# Side-chain substitutions in a helical minibinder against a DUF5615 protein

A histidine near the end of the target chain supplied the only aromatic ring in a binding site otherwise made of aliphatic, polar and charged side chains. The target was a bacterial DUF5615 domain-containing protein, possibly a single domain of it, and the binder was an 84-residue minibinder. All structures and binding outcomes described here were computed, and none was measured.

Target sequence: MKFIVDAHFPRRLSKWLNVRGYDSIHTSDLPKGNNTTDIEIIEKSIEETRIVITKDSDFLKYRVVKGEPDNILMVTTGNIINTELIKLFEENFKTITDFFESGKKVIELSNETVIVHS

Starting binder sequence: SKKEIRRALRKLLRIFREMAERYGLEEVEEEVEEAEEEDASPEQFKRIGKFFKRMLKRKKPKGVSKNMMRIYFKIFRDLLRRLL

In the starting model, binder helix 1 lay against target V64, V65 and K66. Binder helix 4 ran along the helical target residues S57, L60 and K61, and its first residues reached target M74 and E108 in strands and T76 and H117 in loops. Each variant was made from, and compared with, the working design, meaning the best sequence found up to that point.

## 1. A8L

The predicted interaction of the A8L variant lost much of its strength against the starting design. In helix 1, binder A8 had rested against target V64 and V65, whereas leucine touched only V65. The salt bridge from binder E4 to target K66 also disappeared, suggesting that the larger side chain displaced a closely fitted helix.

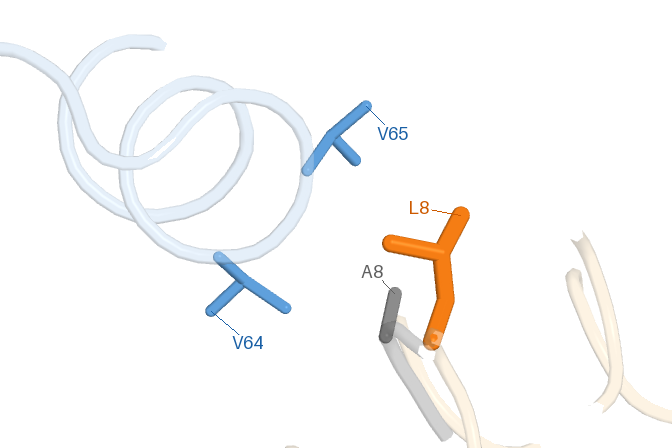
A8L beside target V64 and V65, with the old side chain in gray, the new one in orange and target residues in blue. Here and below, any dashes link polar atoms that lie close in one sampled model; the discussion ignores those that don't recur across predictions.

## 2. Y72I

Taken on its own, Y72I appeared binding-neutral in the prediction and was not retained. The tyrosine in binder helix 4 had leaned on target L60, while isoleucine found no steady partner. That aromatic contact therefore seemed dispensable, perhaps because binder M68 and I75 still covered the same leucine.

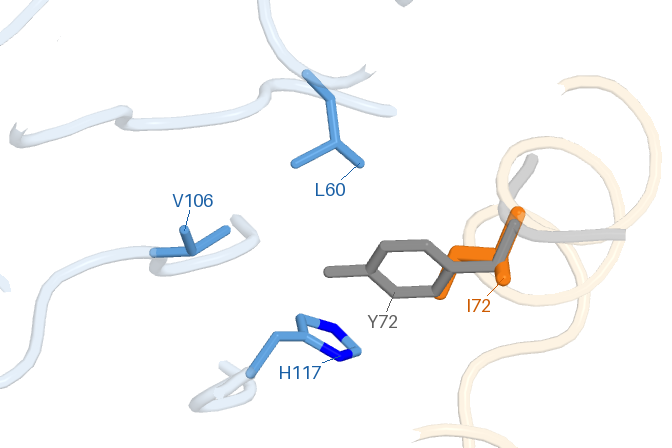
Y72I with target L60, V106 and H117.

## 3. A8I+M68F+I71V

In silico, the affinity of A8I+M68F+I71V declined relative to the working design. Binder F68 added target V106 to the methionine's contacts, and binder V71 reached target L60 as well as S57. However, binder I8 lost target V64, and the bridge from binder E4 to target K66 broke. The resemblance to A8L pointed to position 8, although the three effects could not be separated.

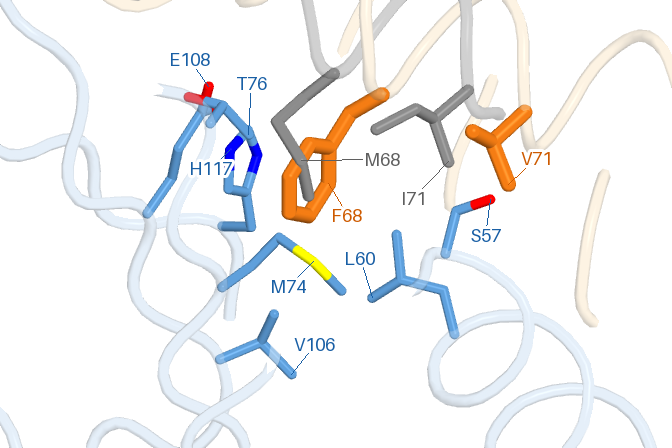
M68F and I71V among target S57, L60, M74, V106, E108 and H117.

## 4. M19F

Following M19F, predicted binding was enhanced, and this variant became the working design. Neither side chain at this helix 1 position touched the target steadily, so the contacts did not explain the gain. Phenylalanine may have improved packing within the binder.

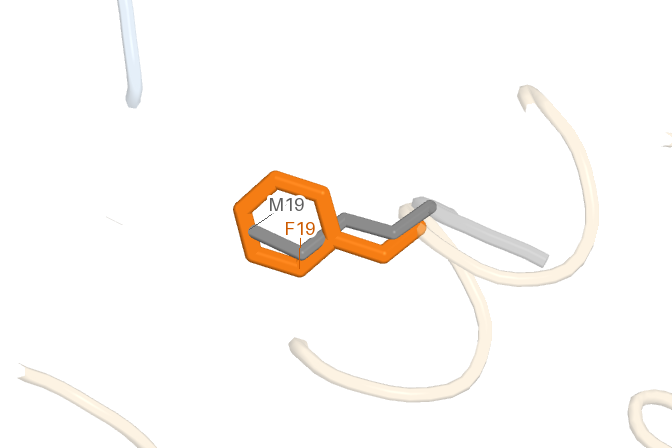
M19F, with no target residue near enough to be drawn.

## 5. A8R

The modelled interaction of the A8R variant was far weaker than that of the working design. Arginine formed a hydrogen bond to the backbone of target V65 but gave up alanine's contact with target V64. Binder E4 lost its salt bridge, and binder K11 its hydrogen bond to the target V64 backbone. As with leucine, added bulk probably disrupted the fit of helix 1.

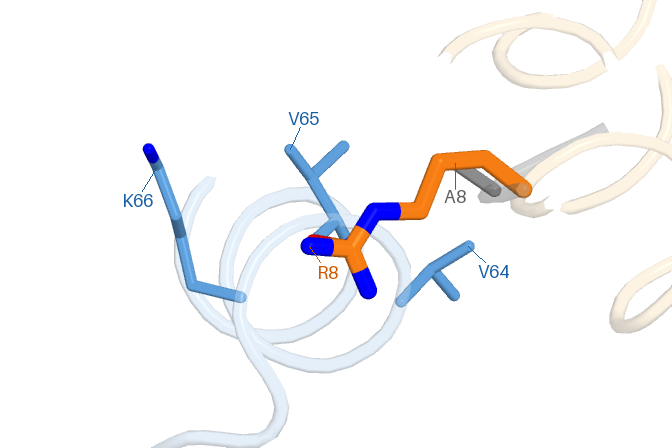
A8R beside target V64, V65 and K66.

## 6. E4N+L12F

Taken together, E4N+L12F appeared to disfavor binding strongly in the model. In helix 1, the neutral binder N4 could not replace glutamate's salt bridge to target K66. Binder F12 kept leucine's contact with target V64, but binder A8 lost that valine, and binder D78 no longer paired with target K61. The missing charge, the bulkier ring or both could have been responsible.

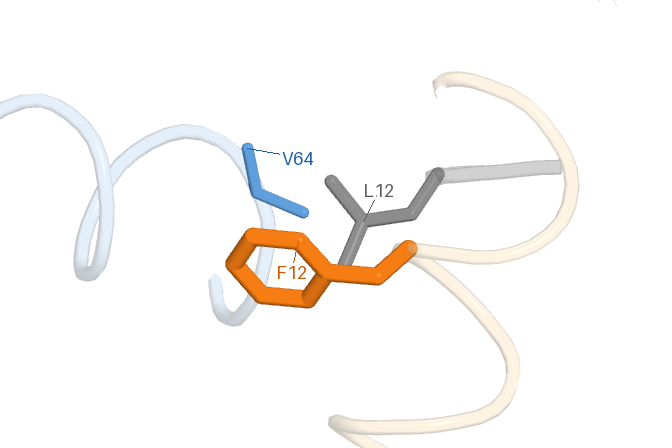
L12F next to target V64.

## 7. L12T+S65M+I71N

The computed affinity of L12T+S65M+I71N declined sharply. Binder T12 only grazed target V64, against which leucine had packed, and methionine at binder loop position 65 abolished serine's hydrogen bond to target E108. Binder N71 stayed against target S57 but offered a polar amide in place of hydrocarbon. Both poorer nonpolar packing and the lost hydrogen bond were plausible causes.

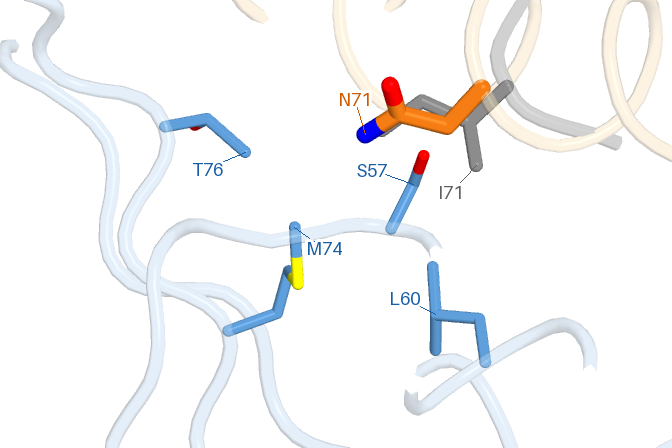
I71N with target S57, L60, M74 and T76.

## 8. R14K+N67S

Following R14K+N67S, predicted binding was essentially unaltered, and the working design was kept. Binder position 14 in helix 1 remained positively charged and without a steady target contact. In helix 4, binder S67 sat against target T76 as asparagine had, suggesting that a smaller residue sufficed there.

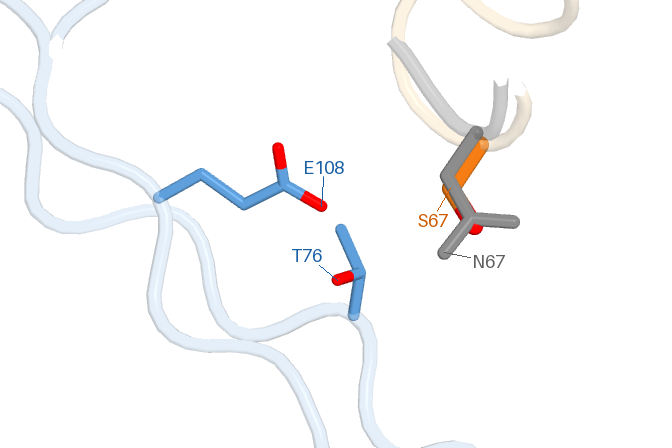
N67S near target T76 and E108.

## 9. E34K+R82E

The predicted interaction of E34K+R82E gained strength over the working design, and both substitutions were carried forward. In helix 4, binder R82 had placed a positive charge near target K61, and glutamate turned that repulsive pairing into a salt bridge. Binder position 34 in helix 2 had no steady target contact before or after. R82E was thus the likelier source of the gain, although it was not tested alone.

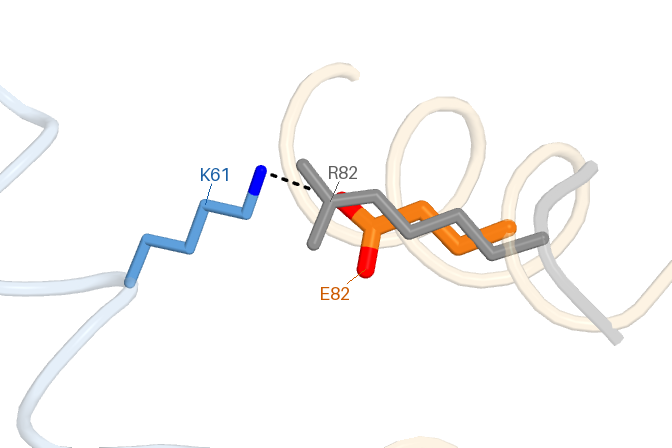
R82E beside target K61.

## 10. M68T+Y72S

As a pair, M68T+Y72S appeared to disfavor predicted binding severely. Binder M68 had lain against target M74, E108 and H117, and binder Y72 against target L60. The variant could not be placed reliably on the target, so its contacts were unknown. Because Y72I had been tolerated, suspicion fell on losing the methionine, or on introducing two small polar residues into this face of helix 4 at once.

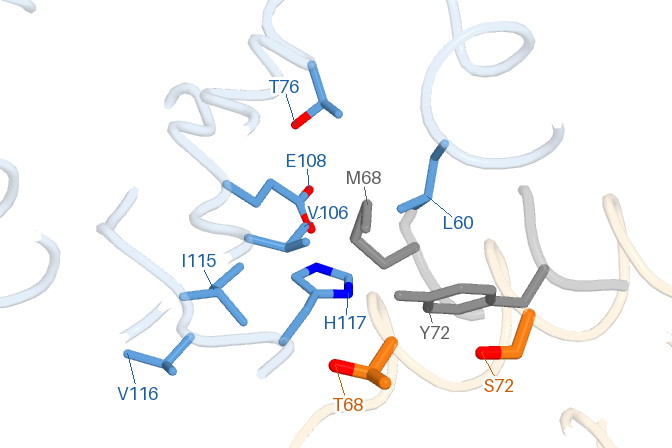
M68T and Y72S with target L60, T76, V106, E108 and H117 among the residues drawn.

## 11. E4W+A8M+N67R

In silico, the affinity of E4W+A8M+N67R fell far below that of the working design. Binder W4 exchanged the salt bridge to target K66 for contact with target V65, while binder M8 lost target V64, as the other larger residues there had. Binder R67 still touched target T76 but lacked asparagine's hydrogen bond. Crowding at position 8 again offered an explanation, though not the only one.

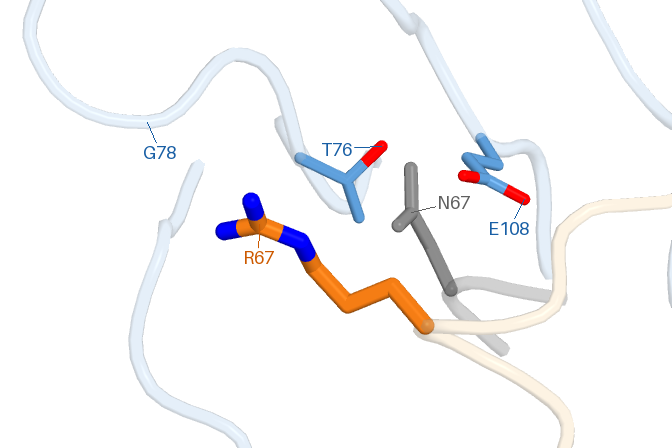
N67R with target T76, G78 and E108.

## 12. I75D

Following I75D, modelled binding was greatly reduced. In helix 4, binder I75 had spanned target L60 and K61, whereas aspartate touched only the lysine. The salt bridge from binder E82 and the hydrogen bond from binder N67 also vanished. Despite the nearby positive charge, this position seemed to need a nonpolar side chain, probably because burying a carboxylate beside leucine carries a high desolvation cost.

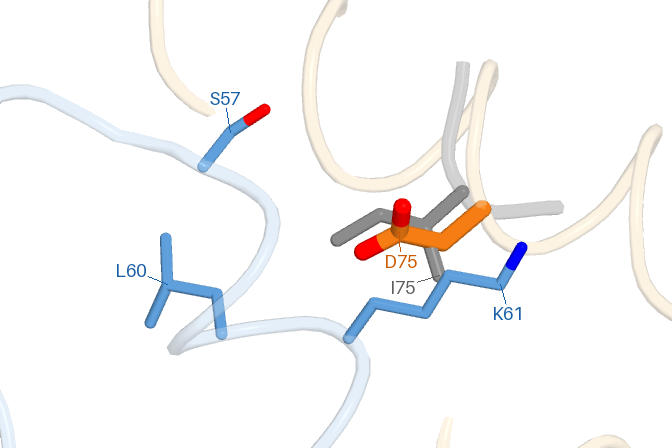
I75D with target S57, L60 and K61.

## 13. K11Y

The predicted interaction of the K11Y variant kept roughly the strength of the working design, which remained in place. In helix 1, binder K11 had donated a hydrogen bond to the backbone of target V64, and tyrosine instead packed against that valine. One kind of contact may have compensated for the other.

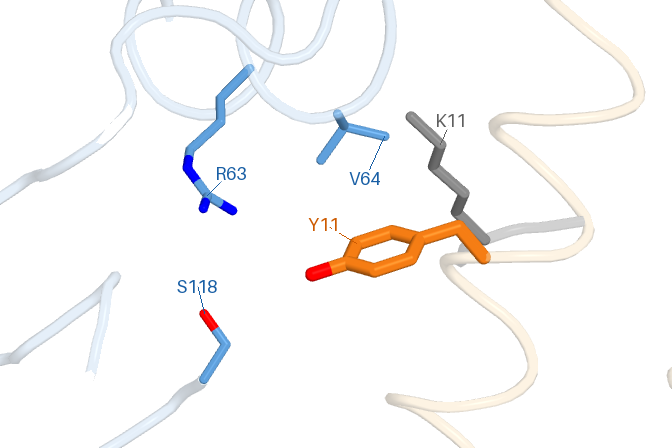
K11Y near target R63, V64 and S118.

## 14. K11F+G63I+S65L

In combination, K11F+G63I+S65L appeared to disfavor binding heavily in the prediction. Binder F11 traded its hydrogen bond for packing on target V64, much like the tolerated tyrosine, which implicated the loop substitutions. There, binder I63 brushed target E112 instead of I115, and binder L65 lost serine's hydrogen bond to target E108. Binder N67 also left target T76, and binder M68 exchanged target M74 for I115, suggesting a shift at the start of helix 4.

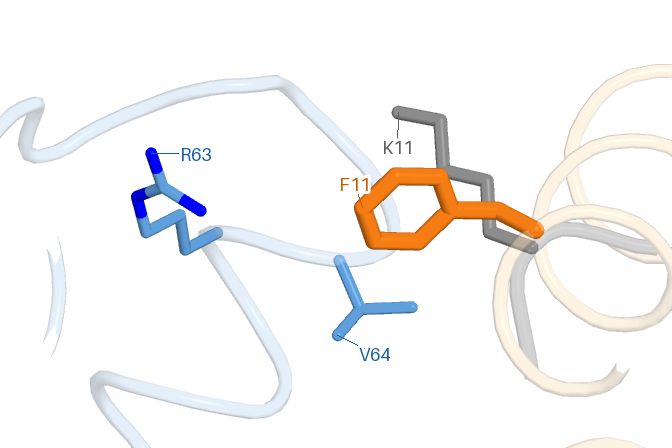
K11F near target R63 and V64.

## 15. I5L+N67A+D78E

The computed affinity of I5L+N67A+D78E improved over the working design, and all three substitutions were adopted. Binder position 5 in helix 1 still had no steady target contact. In helix 4, binder A67 stayed against target T76 without asparagine's hydrogen bond, binder E78 preserved the salt bridge to target K61, and binder K74 gained a hydrogen bond to target S57. The longer acid may have allowed a better fit, but no single substitution could be credited.

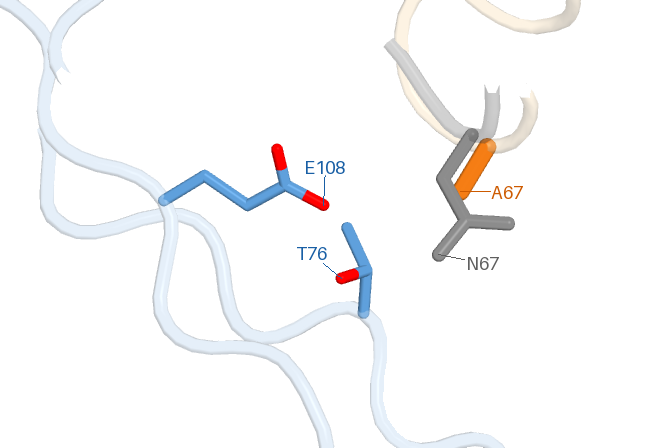
N67A beside target T76 and E108.

## 16. E4D+A8V+I75E

Following E4D+A8V+I75E, predicted binding was drastically reduced, and no reliable arrangement of the complex emerged. The substitutions shortened the acid paired with target K66, enlarged the residue facing target V64 and V65, and put a charge where isoleucine had met target L60 and K61. The latter two echoed A8L and I75D, each unfavorable alone, so both may have contributed.

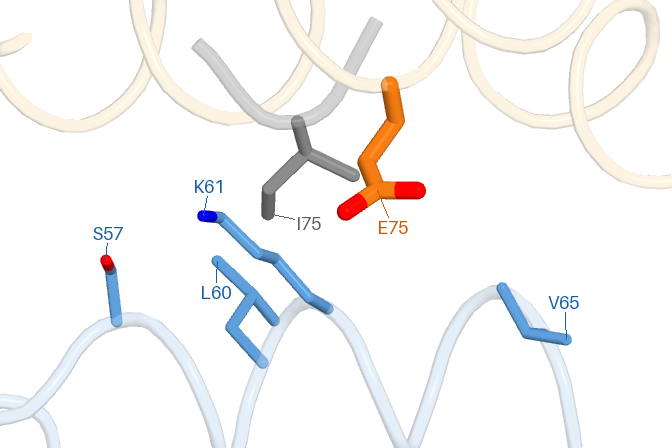
I75E with target S57, L60, K61 and V65.

## 17. E4W+K11W+Y72Q

The modelled interaction of E4W+K11W+Y72Q lost a great deal of strength against the working design. Binder W4 kept target V65 but lost K66, binder W11 touched target V64 without lysine's hydrogen bond, and binder Q72 lost target L60. The bridge from binder E82 to target K61 also broke. Since positions 11 and 72 had each tolerated a different substitution, removal of the acid at position 4 was a reasonable but unproven explanation.

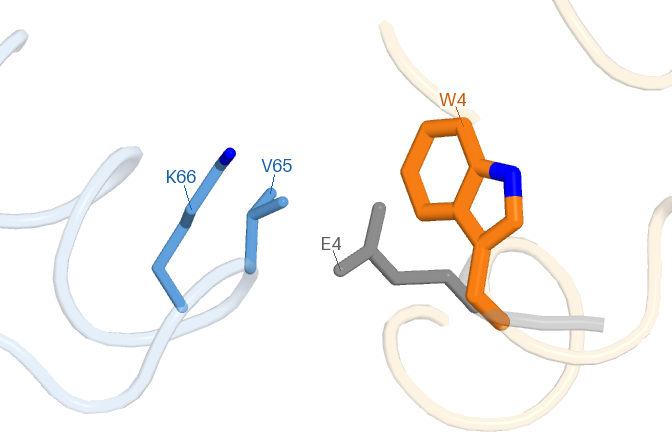
E4W beside target V65 and K66.

## The final design and the preferences of the site

The best design was variant 15, which carried I5L+M19F+E34K+N67A+D78E+R82E relative to the start. It was predicted to bind far better than the starting design, and its interface was modelled with confidence.

Final binder sequence: SKKELRRALRKLLRIFREFAERYGLEEVEEEVEKAEEEDASPEQFKRIGKFFKRMLKRKKPKGVSKAMMRIYFKIFRELLRELL

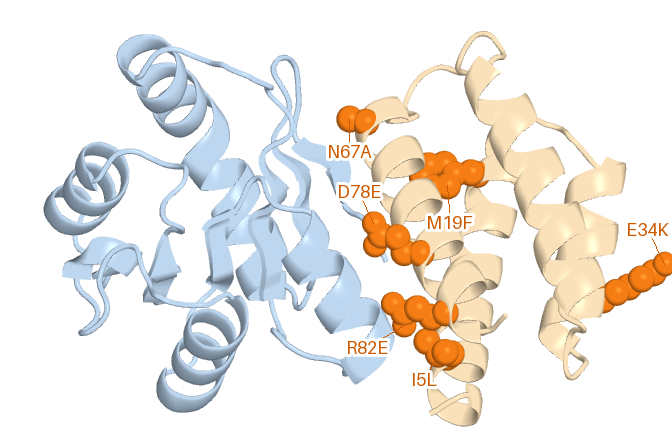
The whole final complex, with the target in pale blue, the binder in pale orange and side chains that differ from the start as orange spheres.

On binder helix 1, the predictions favored alanine at position 8, close against target V64 and V65, and every variant with a larger residue there fared worse. They also favored keeping binder E4 opposite target K66 and binder L12 against target V64, although that evidence came only from combined substitutions. Phenylalanine was preferred to methionine at binder position 19, despite lacking a steady target contact.

On binder helix 4, the predictions favored a nonpolar I75 against target L60 and K61, with acids at binder positions 78 and 82 to pair with that lysine. Combined substitutions also supported keeping binder M68 against target M74, E108 and H117, binder I71 against target S57, and the binder's loop residue S65 hydrogen-bonded to target E108. There was more latitude at binder position 11 (lysine or tyrosine), 67 (asparagine, serine or alanine) and 72 (tyrosine or isoleucine). The changes most clearly to be avoided, according to the models, were added bulk at binder position 8 and a negative charge at binder position 75.